The starting design is a 64-residue minibinder that lays its first strand alongside a strand of its target, an SGNH domain-containing protein from Caenorhabditis. All structures and binding effects described here come from computation rather than measurement.

Target sequence: MTKSNIQDDPVYKTMKTQMLKFIKNIKFKLYILDALPRHHRKIFDIVPLLKNHTSPEKIDKLMIKPDNFEMARKRHAQLIKDCNLEIPGKCVLVDYKPEFFQKSTNSYRYFDEKGISYWTQGHHLSPHGIEHVRHVWTDICRKL

Starting sequence: NRRFLFVIEFDDDDDDGKVYISVYIFDADDGEIRYYTSAVFDDDFDFFFVFDDNGDVVYFDARR

This is the structural model for those sequences.
Amino acid sequence: MTKSNIQDDPVYKTMKTQMLKFIKNIKFKLYILDALPRHHRKIFDIVPLLKNHTSPEKIDKLMIKPDNFEMARKRHAQLIKDCNLEIPGKCVLVDYKPEFFQKSTNSYRYFDEKGISYWTQGHHLSPHGIEHVRHVWTDICRKL
Amino acid sequence: NRRFLFVIEFDDDDDDGKVYISVYIFDADDGEIRYYTSAVFDDDFDFFFVFDDNGDVVYFDARR
């Protein structure tokens, strides 16, 4: 497909409109989570797969959607740029990649070594996932 | 005096051209989630916020 102007992308326009409304209504900064590869909407038990010697990499392919998140990352990069044009320093991009990316396999992993998922129902972090990323937020708060 | 972090997650995997938006509010002192909501948006929806006396978000709604 030919290259298109991101500012004309209806998905991006929605993101930008909502971001602009948020920054008008908050006193401090807006933190925006950068895109990650999406979890499949169906959740399945990982523990039996591990016990049956299914490789973690094969489990990753079952948990994580085949991906178009590069475009999502481009939208998020532009969103931060447009936020800073509107109110310099107002938006902070936060990236969970270090918390889920396995350098050894060069791939994302959405479960721990015991097979406990960091995600519930495919859309948001479980309590286990929240504990896994909590230090990102406490580190930010410590530096304020 | 309570510090809160307003966090937005955009789910823009646009099989259907929609943006799913999750809003989190973290307590800056202990990193606990104090509020979570999510909504689906297209061009016709707006956000509304309701804050309590402490500055915490207690209601978040999207409507046309």

Binder Phe6 and Ile8 form backbone hydrogen bonds with target Tyr31, and Ile8 also with target Leu33. Together with Phe10, their side chains cover a hydrophobic target surface that includes Met15, Phe22, Leu30 and Leu79. Further along, an acidic stretch of the binder meets target Arg38 and Arg75. Each mutant is compared with the working design, the best so far, and its substitutions are kept only if they improve on it.

## Asp12Glu and Phe47Val

With Asp12Glu and Phe47Val, predicted affinity is essentially unchanged. The longer glutamate keeps the salt bridge to target Arg75 and adds a hydrogen bond to target His76, while valine only grazes target Gln18 and Phe22, where the ring had rested. Gain and loss may cancel.

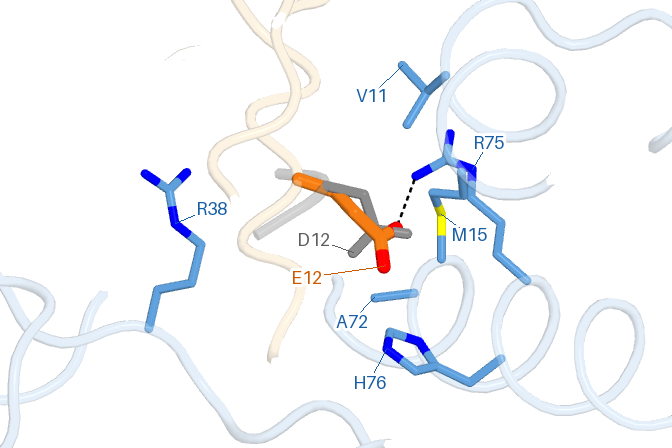
Asp12Glu, with the old side chain gray, the new one orange and target residues, including Arg75 and His76, blue. Dashes in these pictures mark polar contacts in a single prediction; the discussion ignores those that don't recur across predictions.

## Asp13Tyr and Tyr20Gly

Asp13Tyr with Tyr20Gly leaves computed binding about level. Tyrosine extends the contact at position 13 from target Arg38 to Ala35, Phe69 and Ala72, and hydrogen-bonds to the target's Leu36 backbone. Position 20 has no lasting contact either way, so the contacts do not explain why nothing is gained.

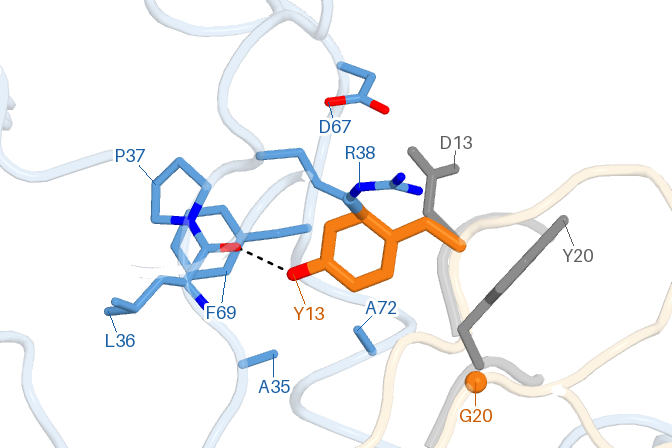
Asp13Tyr and Tyr20Gly, shown with target Leu36, Arg38 and Phe69.

## Phe45Thr and Phe47Val

Predicted binding holds steady under Phe45Thr and Phe47Val. Loop position 45 remains at the fringe of the interface, while both position 47 and binder Val23 lose their hold on target Phe22. Neither ring appears essential in this pose.

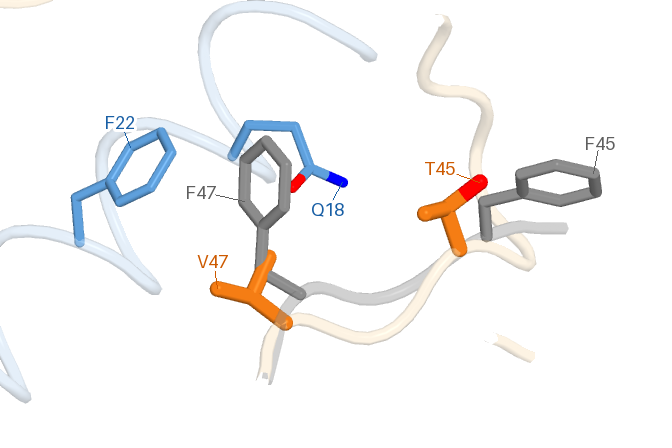
Phe45Thr and Phe47Val, shown with target Gln18 and Phe22.

## Phe10Met and Phe47Met

Phe10Met and Phe47Met make little difference to predicted affinity. Met10 stays against target Met15 and Leu79, exchanging Ile32 for Met19, and Met47 retains target Phe22 but not Gln18. Long, flexible and nonpolar, methionine plausibly fills much of the space each ring occupied.

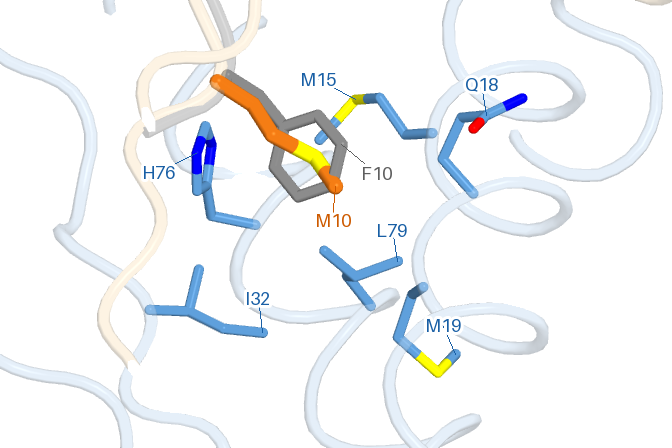
Phe10Met among target Met15, Met19, Ile32 and Leu79.

## Asp13Tyr and Gly17Leu

The mutant carrying Asp13Tyr and Gly17Leu has much the same predicted affinity as the working design. Tyrosine adds hydrogen bonds to the target backbone at Leu36 and Arg38, and leucine settles against target Val11, which glycine scarcely reached. Extra contact here seems to count for little.

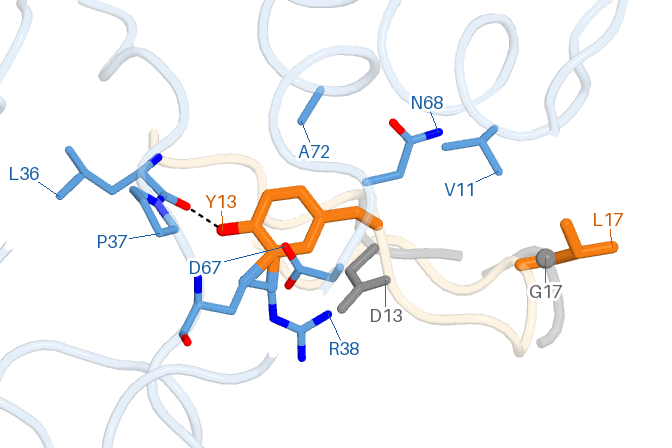
Asp13Tyr and Gly17Leu, shown with target Val11, Leu36 and Arg38.

## Asp13Gln and Ala28Ile

Computed binding hardly moves with Asp13Gln and Ala28Ile. Glutamine, like tyrosine, finds the target's Leu36 backbone, and the larger loop residue at 28 reaches target Leu144 as well as Cys141. Position 13 apparently accepts quite different side chains.

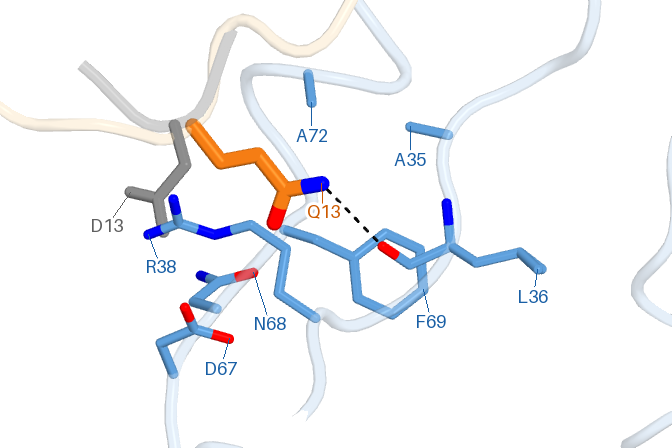
Asp13Gln beside target Leu36, Arg38 and Ala72.

## Phe6His and Asp12Gln

Phe6His and Asp12Gln lower predicted affinity. The mutant cannot be placed reliably on the target, so its contacts are unknown. Phe6 had lain against target Ile26 and Leu30, nonpolar neighbours that probably suit histidine poorly, though removing the charge that paired position 12 with target Arg75 could contribute.

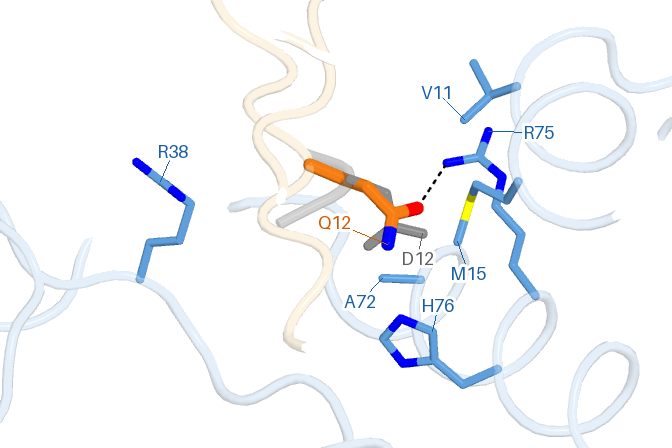
Asp12Gln, shown with target Met15, Ala72 and Arg75.

## Phe6Ala and Phe10Leu

With Phe6Ala and Phe10Leu, predicted binding is far weaker, and no dependable pose emerges. The first strand loses the ring that met target Ile26 and Leu30 and the one that met target Met15, Ile32 and Leu79. Reduced hydrophobic burial is a likely cause, but the substitutions cannot be judged separately.

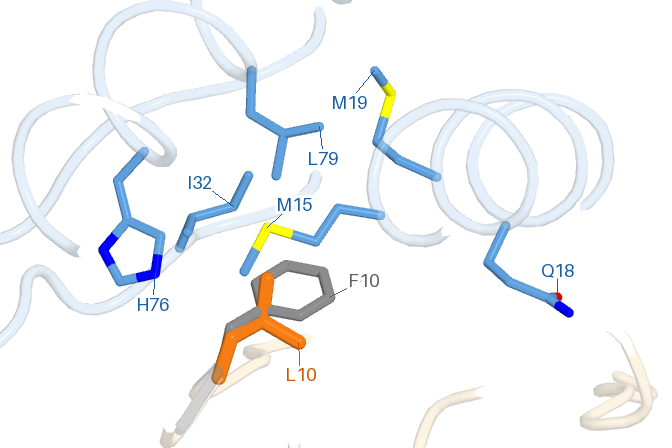
Phe10Leu, shown with target Met15, Ile32 and Leu79.

## Asp12Gln and Phe47Val

Pairing Asp12Gln with Phe47Val leaves predicted affinity about where it was. Glutamine replaces the salt bridge with hydrogen bonds to target Arg75 and His76, while valine again gives up the ring's contacts. That Gln12 is tolerated here points to Phe6His as the likelier cause of the earlier loss.

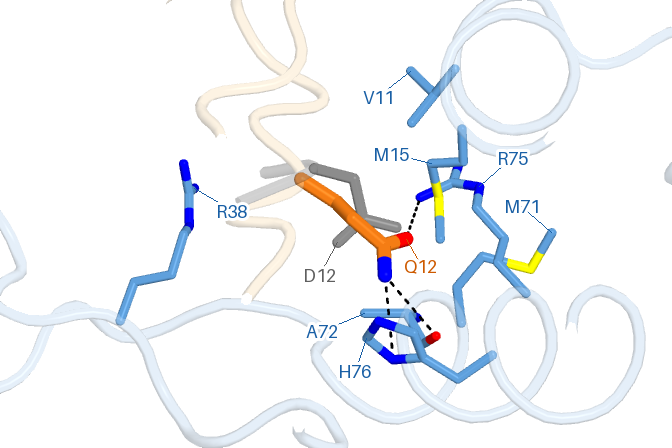
Asp12Gln beside target Val11, Arg75 and His76.

## Phe10His and Phe47Leu

Phe10His and Phe47Leu send computed binding sharply down, leaving no trustworthy pose to inspect. Since this working design accepts valine or methionine at 47, suspicion falls on the polar histidine, which replaces a ring lodged among target Met15, Ile32 and Leu79.

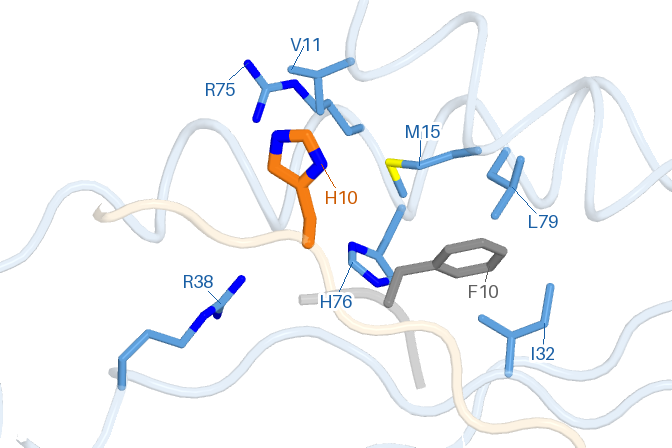
Phe10His, laid onto the earlier design's pose, with target Met15, Ile32 and Leu79.

## Ser22Thr and Phe26Ile

Predicted affinity rises with Ser22Thr and Phe26Ile, both in the second strand. Threonine, a methyl group larger, meets target His124 where serine had no stable partner, and isoleucine preserves the contact with target Trp137. Binder Asp11 and Tyr20 also engage target His123. Both new residues are β-branched and may favor the strand conformation. The pair enters the working design.

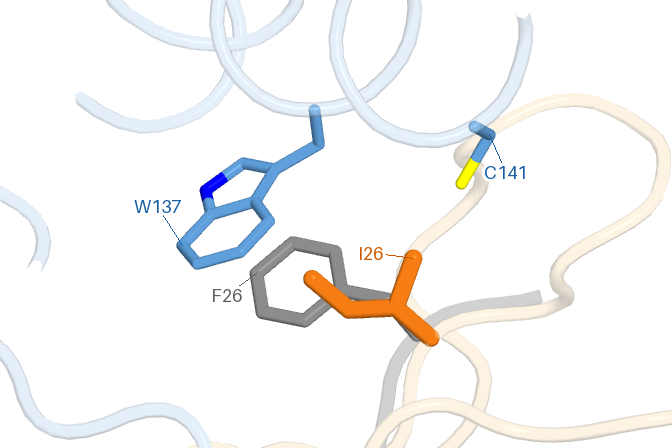
Phe26Ile beside target Trp137 and Cys141.

## Ile8Met and Asp11His

Ile8Met and Asp11His bring no appreciable change in predicted binding. Methionine preserves the strand pairing and additionally reaches target Gln18. Histidine stays beside target His123 but loses the hydrogen bond to it and the contact with target Arg38. A new salt bridge from binder Asp13 to target Arg41 may compensate.

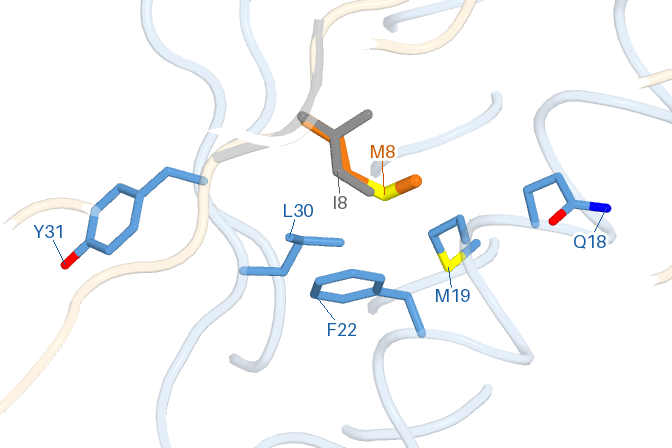
Ile8Met among target Gln18, Phe22 and Leu30.

## Asp12Gln and Tyr36Gln

Predicted binding is stronger with Asp12Gln and Tyr36Gln. Position 12 trades its salt bridge to target Arg75 for a hydrogen bond, and moves from target Met15 and Ala72 to Val11. Position 36, in the third strand, only brushes target His124 before and after. The earlier neutral result with Gln12 hints that Gln36 matters, but the contacts offer no clear explanation. Both substitutions are carried forward.

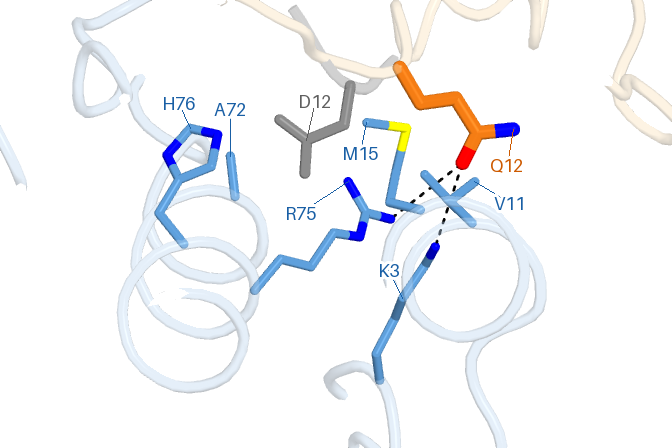
Asp12Gln near target Val11, Met15 and Arg75.

## Asp14Glu and Val23Ile

Under Asp14Glu and Val23Ile, predicted affinity falls. The longer acid leaves its salt bridge with target Arg38 and lies against target Met1. Binder Asp13 takes over that bridge, but binder Asp11 loses its own to target Arg75. As position 23 has no persistent contact in either form, the rearranged charge pairs are a plausible cause, though an effect within the binder remains possible.

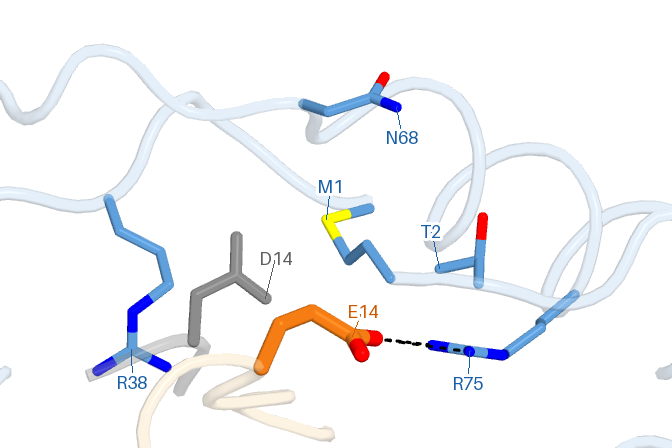
Asp14Glu, shown with target Met1, Arg38 and Arg75.

## Glu9Gln and Phe45Thr

Glu9Gln and Phe45Thr raise predicted affinity. Gln9 keeps the contact with target Leu33 and adds a hydrogen bond to the backbone of target Asp34; an amide can donate such a bond, and may be more comfortable than a carboxylate near an acid. Thr45 exchanges the ring's contacts with target Val11, Thr14 and Met15 for a backbone hydrogen bond to target Gln18. The pose shifts, bringing binder Ile8 onto target Phe22 and binder Phe10 onto target Met19. Both substitutions are kept, and their contributions cannot be separated.

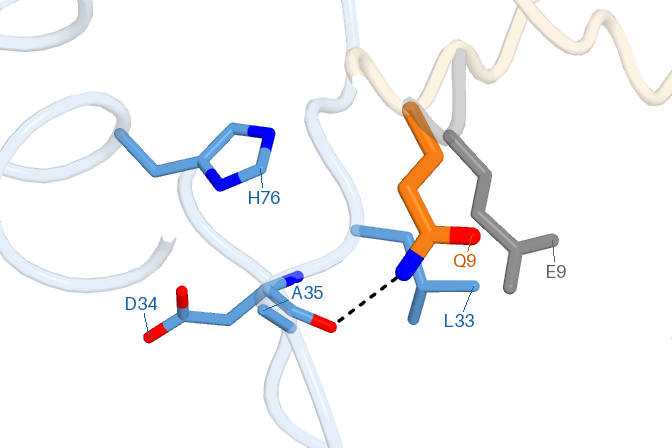
Glu9Gln beside target Leu33 and Asp34.

## Phe10Leu and Asp56Leu

Computed binding goes down steeply with Phe10Leu and Asp56Leu. Leu10 touches target Val11 and Met15 but no longer reaches Met19, Phe22 or Leu79. The pose shifts, and loop position 56 moves from target Phe28 to Phe22. Both mutants containing Leu10 fare badly, suggesting that the site needs reach as well as hydrophobicity, although neither isolates it.

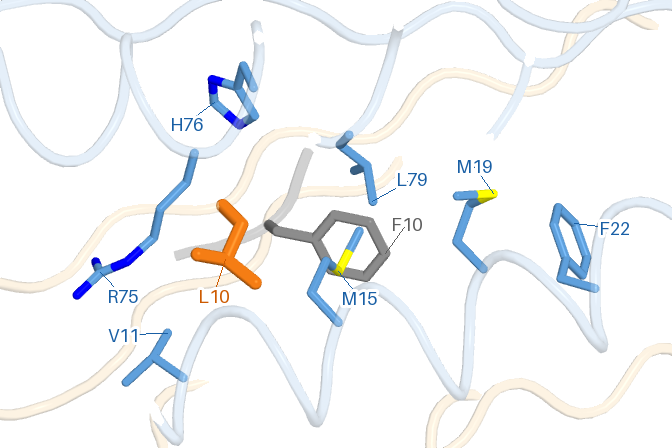
Phe10Leu, shown with target Met15, Met19, Phe22 and Leu79.

## Ile8Val and Phe47Tyr

For Ile8Val with Phe47Tyr, predicted affinity is lower. The shorter valine maintains the strand pairing but loses target Ile32. Tyrosine stays on target Phe22 and now hydrogen-bonds to target Gln18, while binder Gln9 loses its bond to target Asp34. A looser fit along the first strand may be responsible.

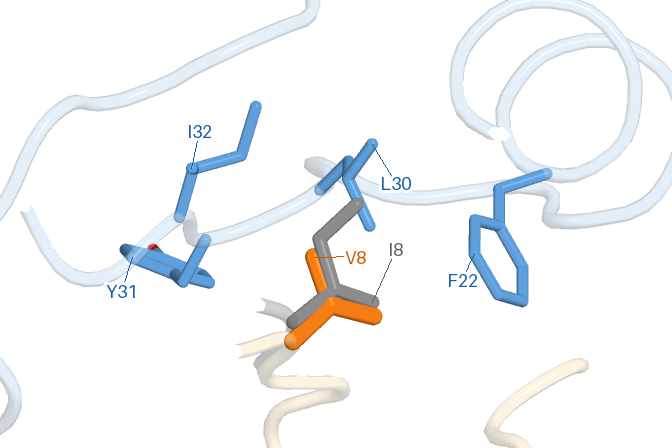
Ile8Val among target Phe22, Leu30 and Ile32.

## Gln36Ser and Phe47His

Gln36Ser and Phe47His make predicted binding much weaker. In the working design Gln36 now hydrogen-bonds to target His124, which serine seems too short to reach. Histidine gives up target Phe22 and merely skims target Gln18 and Lys21, and binder Phe10 loses target Met19 and Phe22. Any of these losses could contribute.

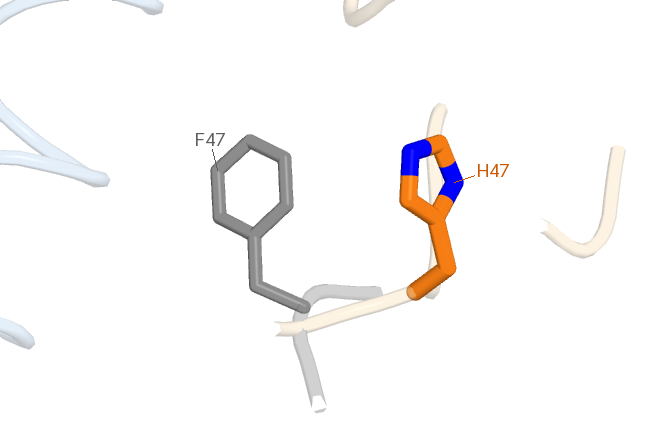
Phe47His, with the old binder laid onto the new pose and no target residue close enough to be drawn.

## Gln36Ile and Phe47Leu

Predicted affinity falls a long way with Gln36Ile and Phe47Leu. Isoleucine's side chain cannot hydrogen-bond to target His124, and leucine keeps target Gln18 but not Phe22. Since smaller residues at 47 were tolerated in several earlier mutants, losing Gln36 may be the larger cost, although Phe47 could matter more in the shifted pose.

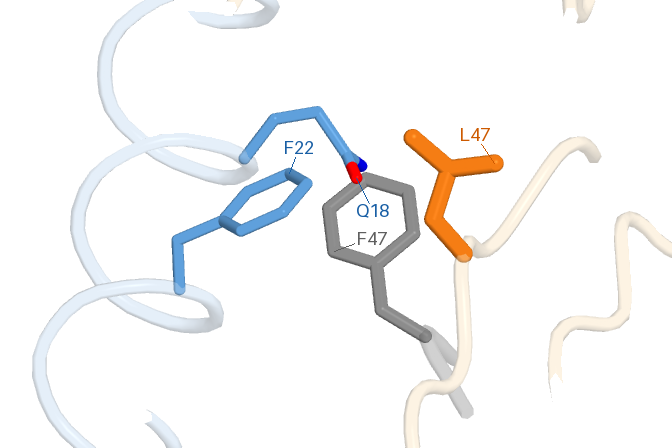
Phe47Leu, shown with target Gln18 and Phe22.

## The resulting design

The best design overall carries Glu9Gln, Asp12Gln, Ser22Thr, Phe26Ile, Tyr36Gln and Phe45Thr. Its predicted affinity is far higher than that of the starting design, and its interface is modelled with confidence.

Final sequence: NRRFLFVIQFDQDDDDGKVYITVYIIDADDGEIRYQTSAVFDDDTDFFFVFDDNGDVVYFDARR

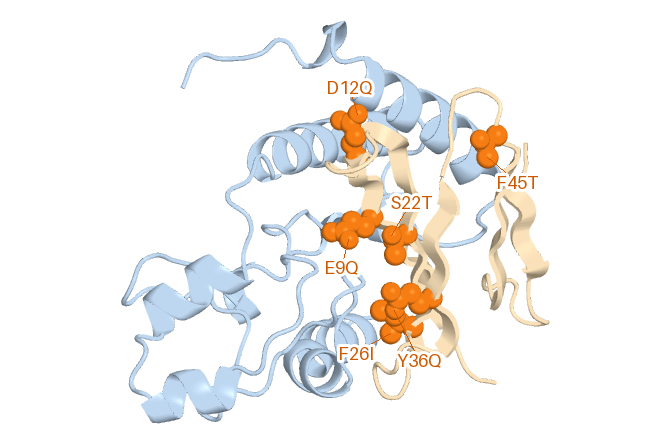
The whole final complex, with the target pale blue, the binder pale orange and side chains that differ from the start as orange spheres.

The predictions favor a binder whose first strand pairs with target Tyr31 and Leu33 and buries large nonpolar side chains alongside: phenylalanine at 6, isoleucine or methionine at 8, and phenylalanine at 10, where methionine is also tolerated in the starting design. Around this core they favor glutamines at 9 and 36, bonding to target Asp34 and His124, and β-branched residues at 22 and 26, along with Gln12 and Thr45. Nearby binder aspartates complement target Arg38, Arg41 and Lys65, whereas extra bulk at binder positions 13, 17 and 28 brings no evident benefit.

Because every substitution comes with a partner, these preferences are inferences. Within that limit, the predictions argue against histidine or alanine at 6, valine at 8, leucine or histidine at 10 and glutamate at 14, and, in the final pose, against giving up Gln36 together with the Phe47 ring that rests on target Phe22.